# Mutating an antibody against a Halobacillus heavy-metal-associated domain

A proline at the start of a helix is the landmark of this site, with a short loop before it and charged side chains after it. The target is a heavy-metal-associated domain-containing protein from an unclassified Halobacillus, and the binder is an antibody Fv. All structures and binding outcomes here are computed predictions, and none has been measured.

Target sequence: MKEMTLKVKEITGPSDKDIITDNLAAVWGVRSTKVNAPLGEVTISYNEEAASRVDIEQAVKNAGFTLI

Starting design: VH: EVKLVESGGGLVQPGGSLRLSCATSGFTFGDYHMAWVRQPPGKALEWLAFIWSKLSDGTTDYSASVKGRFTISRDNSQSILYLQMNTLRAEDSATYYCARWPSFRYPDSYWGQGTLVTVSA VL: QVLMTQTPLSLPVSLGDQASISCRSSQSLLTSKGFNALEWYLQKPGQSPKLLIYKASNRASGVPDRFSGSGSGTDFTLKISRVEAEDLGVYYCFQMEYYPPTFGGGTKLEIK

Here is the predicted structure of the unmutated complex.
Amino acid sequence: MKEMTLKVKEITGPSDKDIITDNLAAVWGVRSTKVNAPLGEVTISYNEEAASRVDIEQAVKNAGFTLI
Amino acid sequence: EVKLVESGGGLVQPGGSLRLSCATSGFTFGDYHMAWVRQPPGKALEWLAFIWSKLSDGTTDYSASVKGRFTISRDNSQSILYLQMNTLRAEDSATYYCARWPSFRYPDSYWGQGTLVTVSA
Amino acid sequence: QVLMTQTPLSLPVSLGDQASISCRSSQSLLTSKGFNALEWYLQKPGQSPKLLIYKASNRASGVPDRFSGSGSGTDFTLKISRVEAEDLGVYYCFQMEYYPPTFGGGTKLEIK
């Protein structure tokens, strides 16, 4: 299990947290997601044998958010 | 069958405390966002608090009107949602609803029938 | 906080009429993903609220197609194409784009 933190542009409200979390939950191997909206940070706990950093980054982009 | 039942309402004096319970069944409780919403008699709905699903970090958010006085919590083993209400005021008098809140993935909403809280001297 | 203003406060209609309810927010509800974080709820007399519309325009499960939501940004409309008796009650809009999420003040739909 690994943990990574991404900086994400424009997390303004509850709907954004819900969207990011839902898209990350669809990635095989993601166990949990923690969103710090004021800091624009998303911390993902995942099984690195099931998901890569690229898979996780792509899920955030697919959710409509820009990585910093 | 999704079911939510609030209990614990009643008459309380200003400055008092009350704990509301919401017994749930028919769904995997920890997978869903849960909320408390109140409605004073004849008035509009007011959102009070969320507790987020386990996947969404399980944290809590509060309206300014109750932050610091009310605490939302859950017991996942019993599938019960709670609202601890402290330092009650007359303006807290309302029907209190618990709700399984819609999310992006699960856009359905289920509400209990409400429990009445009356704060008066 | 985002202010949600509904008009009218009360809407008397005859059965079979079209009804239109407005919701205006003090800030844009358009998310970065391109949808509006706005919901509509109906509270029938003596009942708890029930979700009608999510993402401004999507009907919730079991909601008849005579209900439609429209609008974007700050101005939203709920329309009922042909009002039926079971549509009576108070309609609320609700936003989730900003902390804290907030309800509108409600619009009461009543016959006559």
């Amino acid at each position: 299990m690994k943990e990574m933190t991404l900086k994400v542009k424009e997390i303004t409200g509850p709907s954004d947290k819900d969207i990011i979390t839902d898209n990350l939950a669809a990635v095989w191997g993601v166990r949990s997601t923690k969103v710090n909206a004021p800091l624009g940070e998303v911390t993902i706990s995942y099984n690195e044998e099931a998901a890569s950093r690229v898979d996780i980054e792509q899920a955030v982009k697919n959710a409509g958010f820009t990585l910093i | 069958e999704v079911k939510l039942v609030e209990s614990g309402g009643g008459l309380v004096q200003p400055g008092g405390s009350l704990r509301l319970s919401c017994a749930t069944s028919g769904f995997t409780f920890g997978d869903y966002h849960m909320a408390w919403v109140r409605q004073p008699p004849g008035k509009a709905l007011e959102w009070l608090a969320f507790i987020w699903s386990k996947l969404s970090d399980g944290t809590t958010d509060y309206s300014a009107s109750v932050k610091g006085r009310f605490t939302i919590s859950r017991d996942n083993s019993q599938s019960i949602l709670y609202l601890q209400m402290n330092t009650l005021r007359a303006e807290d008098s309302a029907t209190y609803y618990c709700a399984r809140w819609p999310s992006f993935r699960y856009p359905d909403s289920y509400w209990g029938q409400g429990t009445l809280v009356t704060v008066s001297a | 906080q985002v202010l949600m203003t509904q008009t009218p406060l009360s809407l008397p209609v005859s059965l079979g009429d079209q009804a239109s309810i407005s919701c205006r927010s003090s800030q844009s509800l358009l998310t970065s993903k391109g949808f509006n974080a706005l919901e509509w709820y109906l509270q029938k007399p003596g009942q708890s609220p029930k979700l009608l519309i999510y993402k401004a325009s999507n009907r919730a499960s079991g909601v008849p197609d005579r209900f439609s939501g429209s609008g974007s940004g700050t101005d939203f409309t709920l329309k009922i194409s042909r009002v039926e008796a079971e549509d009576l009650g108070v309609y609320y809009c609700f936003q989730m784009e900003y902390y804290p999420p907030t309800f509108g003040g409600g619009t009461k739909l009543e016959i006559k």

H: and L: mark the antibody's heavy and light chains, each numbered sequentially, and unprefixed residues belong to the target. Each variant is built on and compared with the working design, the best so far.

## L:S32->E and L:M96->V

What do a glutamate in CDR-L1 and a valine in CDR-L3 do?

Result: The predicted effect is neutral, and the working design stays. L:S32 only grazes G64 and F65, while the glutamate lies near E10, a like charge. Valine loses the methionine's packing on P14 but keeps its backbone hydrogen bond with S15. New heavy-chain bonds to T21 and K34 may compensate.

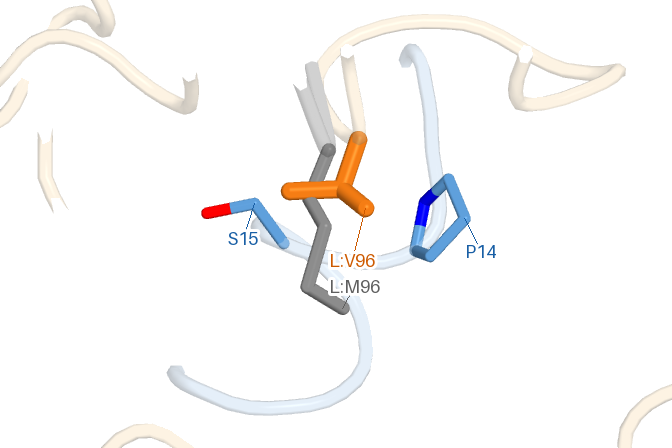
L:M96->V beside P14 and S15, with the old side chain gray, the new one orange and target residues blue. Throughout, dashed lines are the polar contacts of just the one model drawn; a bond that most other predictions lack is treated as absent in the text.

## H:W52->L and H:F104->Y

How does the design take a leucine in CDR-H2 and a tyrosine in CDR-H3?

Result: The predicted effect is negative, with no reliable pose. H:W52 lies against P14, K17 and D18, while H:F104 hydrogen-bonds to D18 through its backbone and rests on I19 and D22. Leucine may not replace the broad tryptophan ring, but either mutation could be responsible.

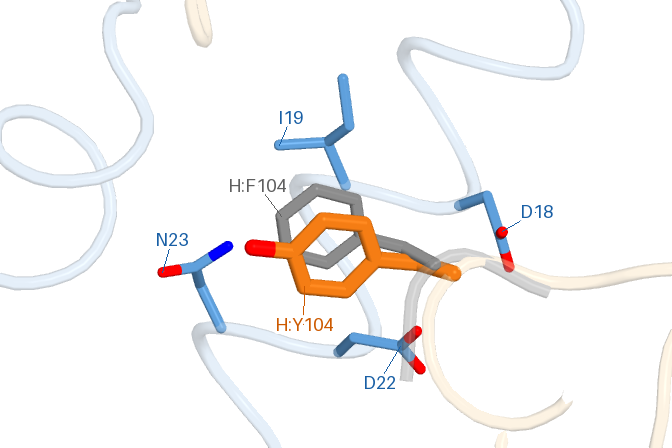
H:F104->Y with D18, I19, D22 and N23.

## H:D57->S and H:S103->E

What if CDR-H2 gives up an acid and CDR-H3 gains one?

Result: The pair has a negative predicted effect, and its placement is uncertain. The original residues only brush T33 and D18, respectively. A glutamate near D18 could be repelled, though that is an inference.

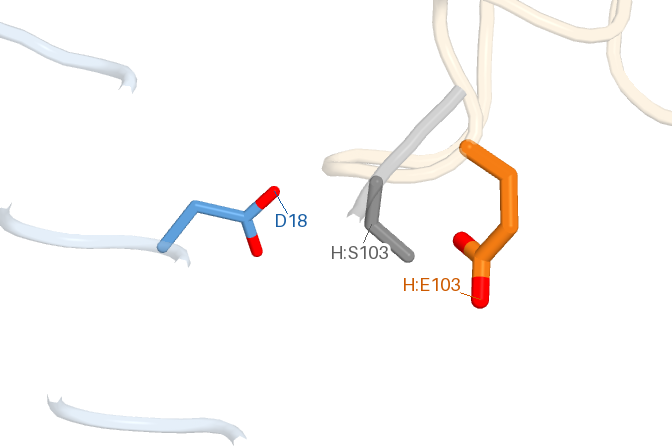
H:S103->E near D18, with the variant overlaid on the earlier pose.

## L:E97->R and L:Y99->F

What follows when CDR-L3 reverses a charge and drops a hydroxyl?

Result: The predicted effect is large and positive, making this the working design. L:E97 sits close to the like-charged D16, whereas arginine forms a salt bridge with it and still bonds to T12 and G13. L:Y99 covers T12, G13 and P14; phenylalanine makes a backbone bond with T12 and extends the packing to K17 and A37.

CDR-H2 also gains contacts with T21 and K34, while CDR-H3 loses some packing. Turning repulsion into attraction is a plausible cause, but neither mutation is tested alone.

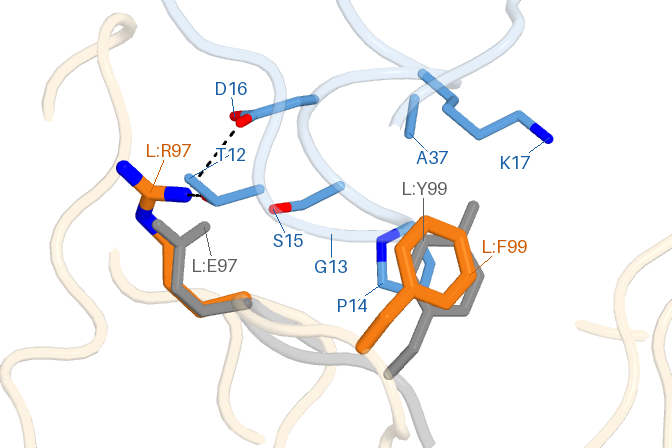
L:E97->R and L:Y99->F with T12, G13, P14, D16, K17 and A37.

## H:L55->I and H:S56->R

How do isoleucine and arginine fare side by side in CDR-H2?

Result: A large negative effect is predicted, and the complex cannot be modelled with confidence. In the working design, H:L55 pairs backbones with strand residue T33, and H:S56 hydrogen-bonds to T21. Branching near the backbone or arginine's bulk might disturb this fit.

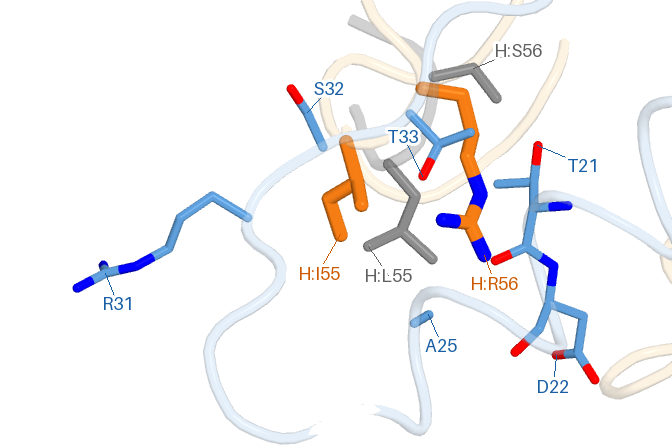
H:L55->I and H:S56->R near T21, A25 and T33, overlaid on the earlier pose.

## H:T59->N and L:F99->T

What comes of an asparagine in CDR-H2 and a threonine in CDR-L3?

Result: The predicted effect is negative. H:N59 trades packing on K34 for a hydrogen bond to the V35 backbone. L:T99 retains the backbone bond with T12 but loses the ring's contacts with G13, P14, K17 and A37, which is probably the greater cost.

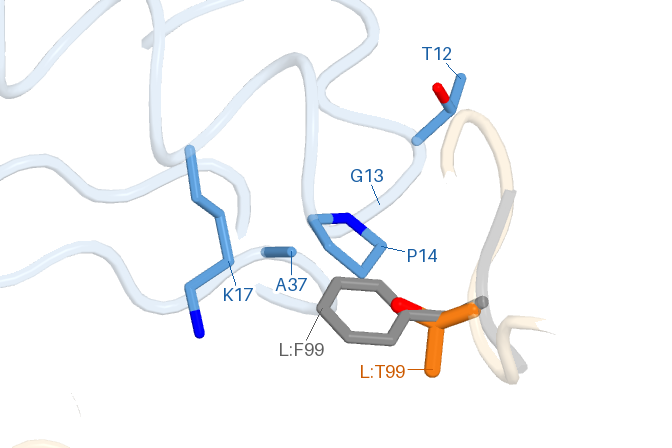
L:F99->T with T12, G13, P14, K17 and A37.

## H:R105->K and L:T31->Q

What about lysine in CDR-H3 together with glutamine in CDR-L1?

Result: Their predicted effect is negative. Lysine keeps the charge but loses arginine's salt bridge with D22. Glutamine stays against I19 and adds a hydrogen bond to D16, but neighboring L:S32 loses hold of A63 and G64. Either loss could matter.

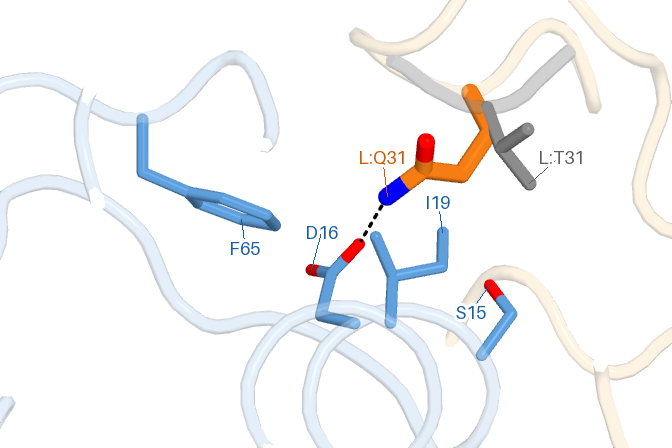
L:T31->Q with S15, D16, I19 and F65.

## H:F104->L

What happens when leucine replaces this CDR-H3 ring?

Result: The predicted effect is positive, and the mutation joins the working design. The backbone bond to D18 remains, and packing spreads from D22 alone to D18, I19 and D22. Leucine seems to fit the helix better than a flat ring, even though H:H33 loses its hydrogen bond to D18.

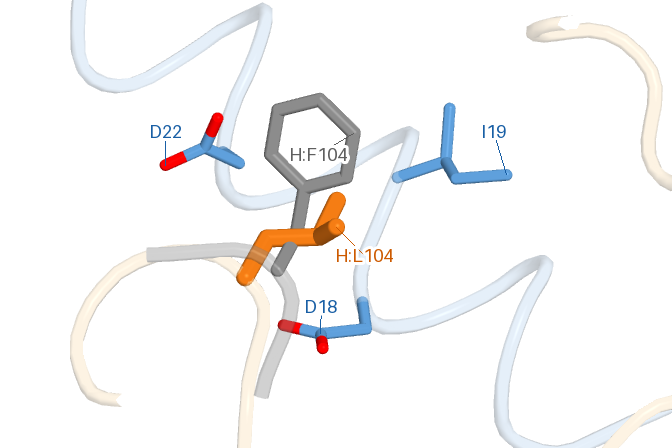
H:F104->L with D18, I19 and D22.

## L:K33->S

What does shortening this CDR-L1 lysine to serine do?

Result: The predicted effect is strongly negative, and no dependable pose emerges. The lysine lies along I19 and A63 and hydrogen-bonds to N23. In this version of the antibody, losing that reach may leave the loop poorly supported.

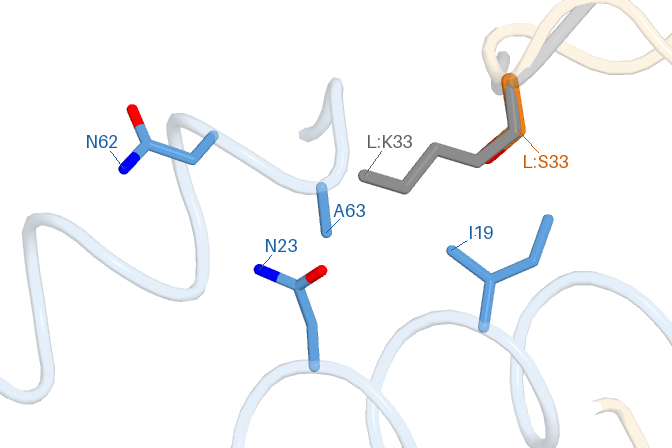
L:K33->S near I19, N23 and A63, overlaid on the earlier pose.

## H:S56->N

Does an amide in place of this CDR-H2 hydroxyl matter?

Result: The predicted effect is negligible, so serine stays. Asparagine preserves the hydrogen bond to T21 and adds one to the T33 backbone, while H:T59 gains one to K17. Extra bonds at an exposed surface may do little more than replace bonds to water.

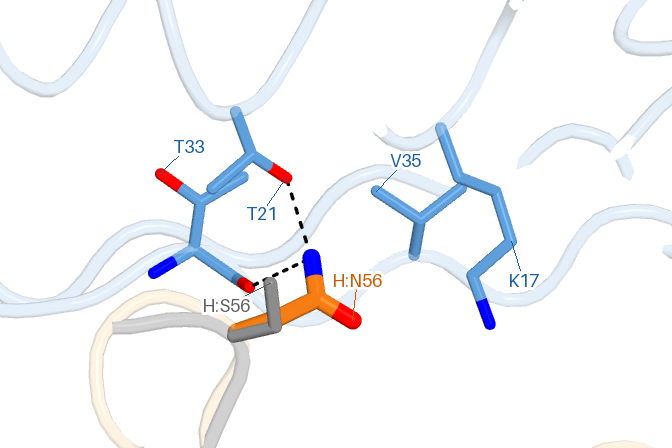
H:S56->N with K17, T21, T33 and V35.

## H:S103->R

How does an additional arginine fare in CDR-H3?

Result: The prediction shows a large negative effect. Serine scarcely meets D18, whereas arginine forms a salt bridge with D22, and H:H33 regains its bond to D18. These contacts do not explain the outcome. Given the earlier glutamate variant, the position may simply suit a small residue.

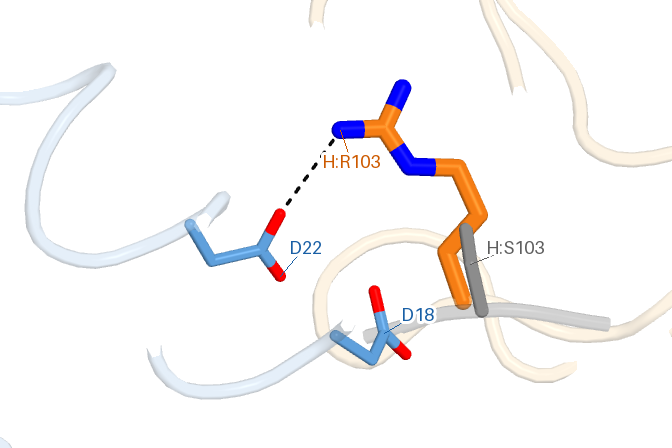
H:S103->R with D18 and D22.

## L:Y98->T

What if threonine replaces this CDR-L3 tyrosine?

Result: The predicted effect is neutral, and tyrosine is kept. Its packing on T12 gives way to glancing contact with T12, G13 and P14, suggesting that this ring contributes little.

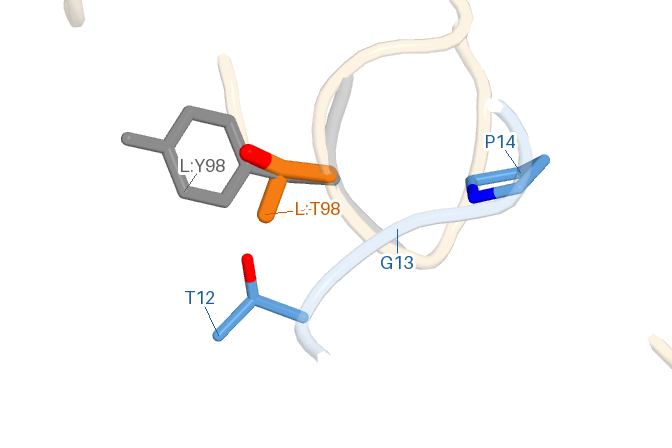
L:Y98->T with T12, G13 and P14.

## H:H33->K, L:K33->S and L:M96->S

What does a lysine in CDR-H1 do alongside serines in CDR-L1 and CDR-L3?

Result: Together they have a positive predicted effect, and all three enter the working design. H:K33, like the histidine, hardly reaches D18. L:S33 keeps contact with I19 but gives up A63 and N23, and L:S96 preserves the methionine's contacts with P14 and S15.

The contacts do not account for the gain. L:K33->S alone is strongly unfavorable, so its effect evidently depends on the accompanying mutations.

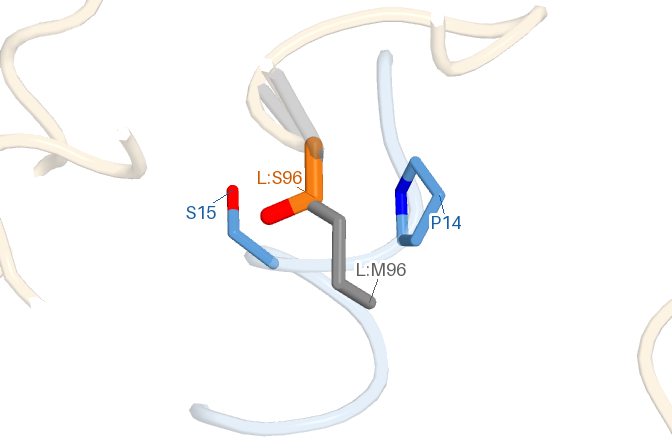
L:M96->S with P14 and S15.

## H:L55->Q

How does a polar side chain do at this CDR-H2 position?

Result: Essentially no effect is predicted, and leucine remains. Glutamine loses the packing on T21 and A25 but retains the backbone bond with T33, which may be the more important contact.

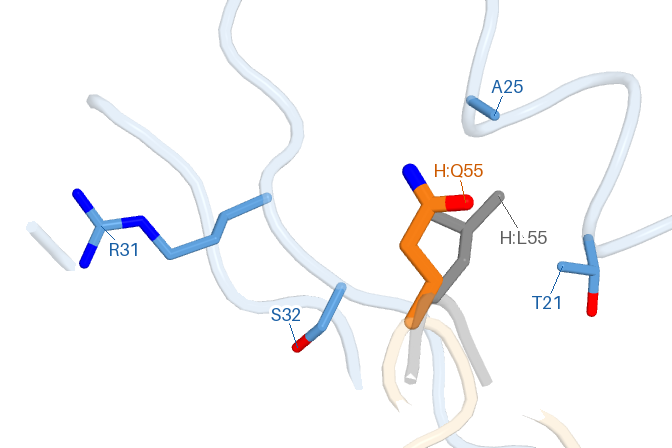
H:L55->Q with T21, A25, R31 and S32.

## L:T31->I and L:Y98->G

What comes of isoleucine in CDR-L1 and glycine in CDR-L3?

Result: The predicted effect is negative. Isoleucine adds packing on S15 to that on I19, while glycine gives up the packing on T12 and may loosen its loop. H:L104 loses contact with D22. As with glutamine at L:31, L:S32 loses A63 and G64, hinting that larger residues here shift CDR-L1.

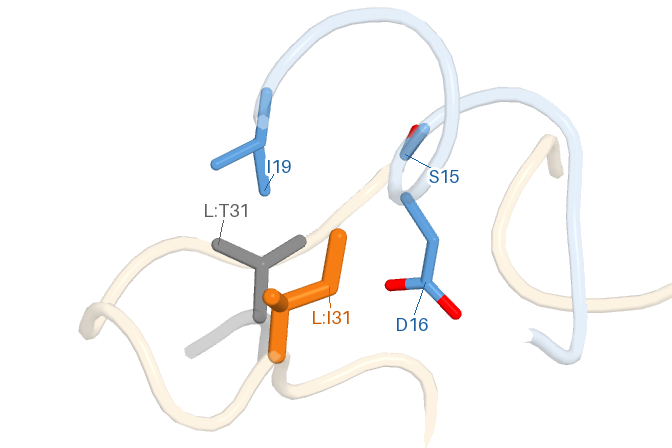
L:T31->I with S15, D16 and I19.

## H:G58->Y and L:F35->Y

What do new tyrosines in CDR-H2 and CDR-L1 bring?

Result: A positive effect is predicted, and both pass into the working design. H:58 has no consistent target contact before or after, and L:35 rests on I19 with either ring. The contacts leave the gain unexplained.

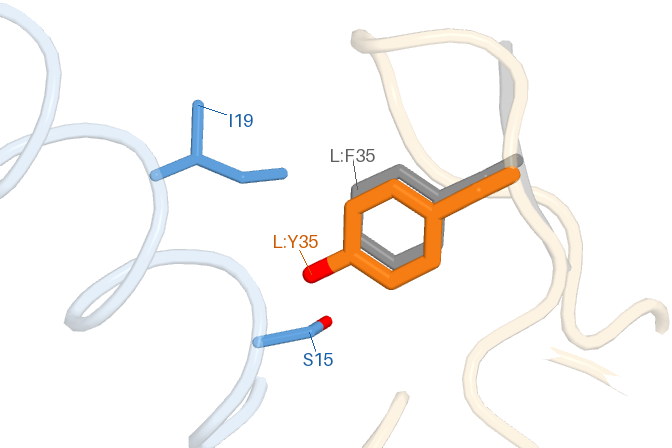
L:F35->Y with S15 and I19.

## L:R97->Y and L:Y98->H

How does CDR-L3 respond to tyrosine and histidine at adjacent positions?

Result: The predicted effect is negative. L:Y97 packs on T12 and pairs backbones with G13, but lacks arginine's hydrogen bond to T12 and salt bridge with D16. L:H98 still touches T12, while L:S96 loses its packing on P14. The missing charge pair is the likeliest cause.

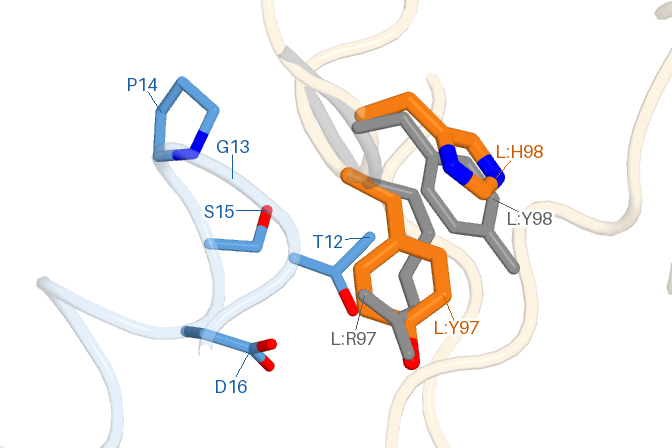
L:R97->Y and L:Y98->H with T12, G13, P14 and D16.

## H:K33->Y and L:F99->N

What happens with tyrosine in CDR-H1 and asparagine in CDR-L3?

Result: The predicted effect is large and negative. H:33 goes from grazing D18 to packing on E49. L:99 leaves the patch around P14 for A26 and W28, so the antibody is modelled on a different surface. Losing the ring may remove an anchor, though the tyrosine could also contribute.

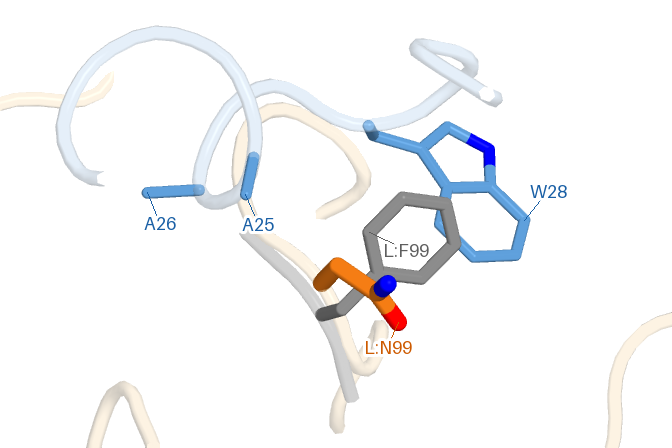
L:F99->N with A25, A26 and W28, with the previous binder overlaid on the new pose.

## The final design

The best design overall is the variant that adds H:G58->Y and L:F35->Y. It also carries H:H33->K, H:F104->L, L:K33->S, L:M96->S, L:E97->R and L:Y99->F. Its predicted binding is far better than the starting design's, and its interface is modelled with confidence.

Final sequence: VH: EVKLVESGGGLVQPGGSLRLSCATSGFTFGDYKMAWVRQPPGKALEWLAFIWSKLSDYTTDYSASVKGRFTISRDNSQSILYLQMNTLRAEDSATYYCARWPSLRYPDSYWGQGTLVTVSA VL: QVLMTQTPLSLPVSLGDQASISCRSSQSLLTSSGYNALEWYLQKPGQSPKLLIYKASNRASGVPDRFSGSGSGTDFTLKISRVEAEDLGVYYCFQSRYFPPTFGGGTKLEIK

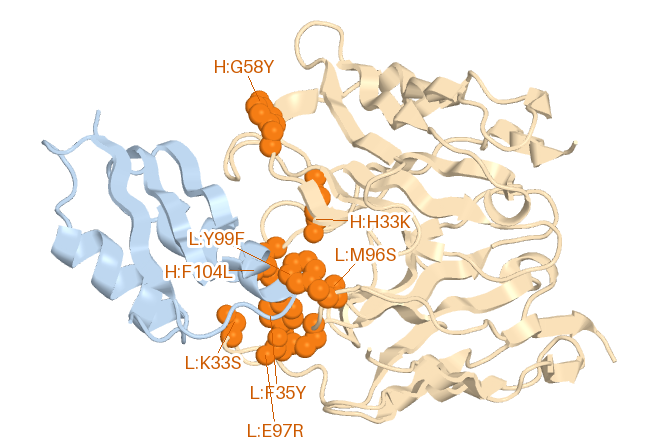
The whole final complex, with the target pale blue, the binder pale orange and side chains that differ from the start as orange spheres.

## What does this target want from a binder?

The predictions favor aromatic cover around P14 and K17, supplied by H:W52 and L:F99. They favor arginines at L:97 and H:105, paired with D16 and D22, and leucine over phenylalanine at H:104 against the helix. Of these, only the leucine is tested in isolation.

Backbone bonds from L:96 to S15 and from H:55 to T33 survive side-chain changes. H:56 accepts serine or asparagine beside T21, CDR-L1 covers I19, and H:D61 forms a salt bridge with K17 in the final model.

The predictions argue against an acid facing D16, small polar residues at L:99, long charged residues at H:103 and larger residues at L:31. They also caution against shortening L:K33 on its own, or assuming that an added hydrogen bond or salt bridge will help.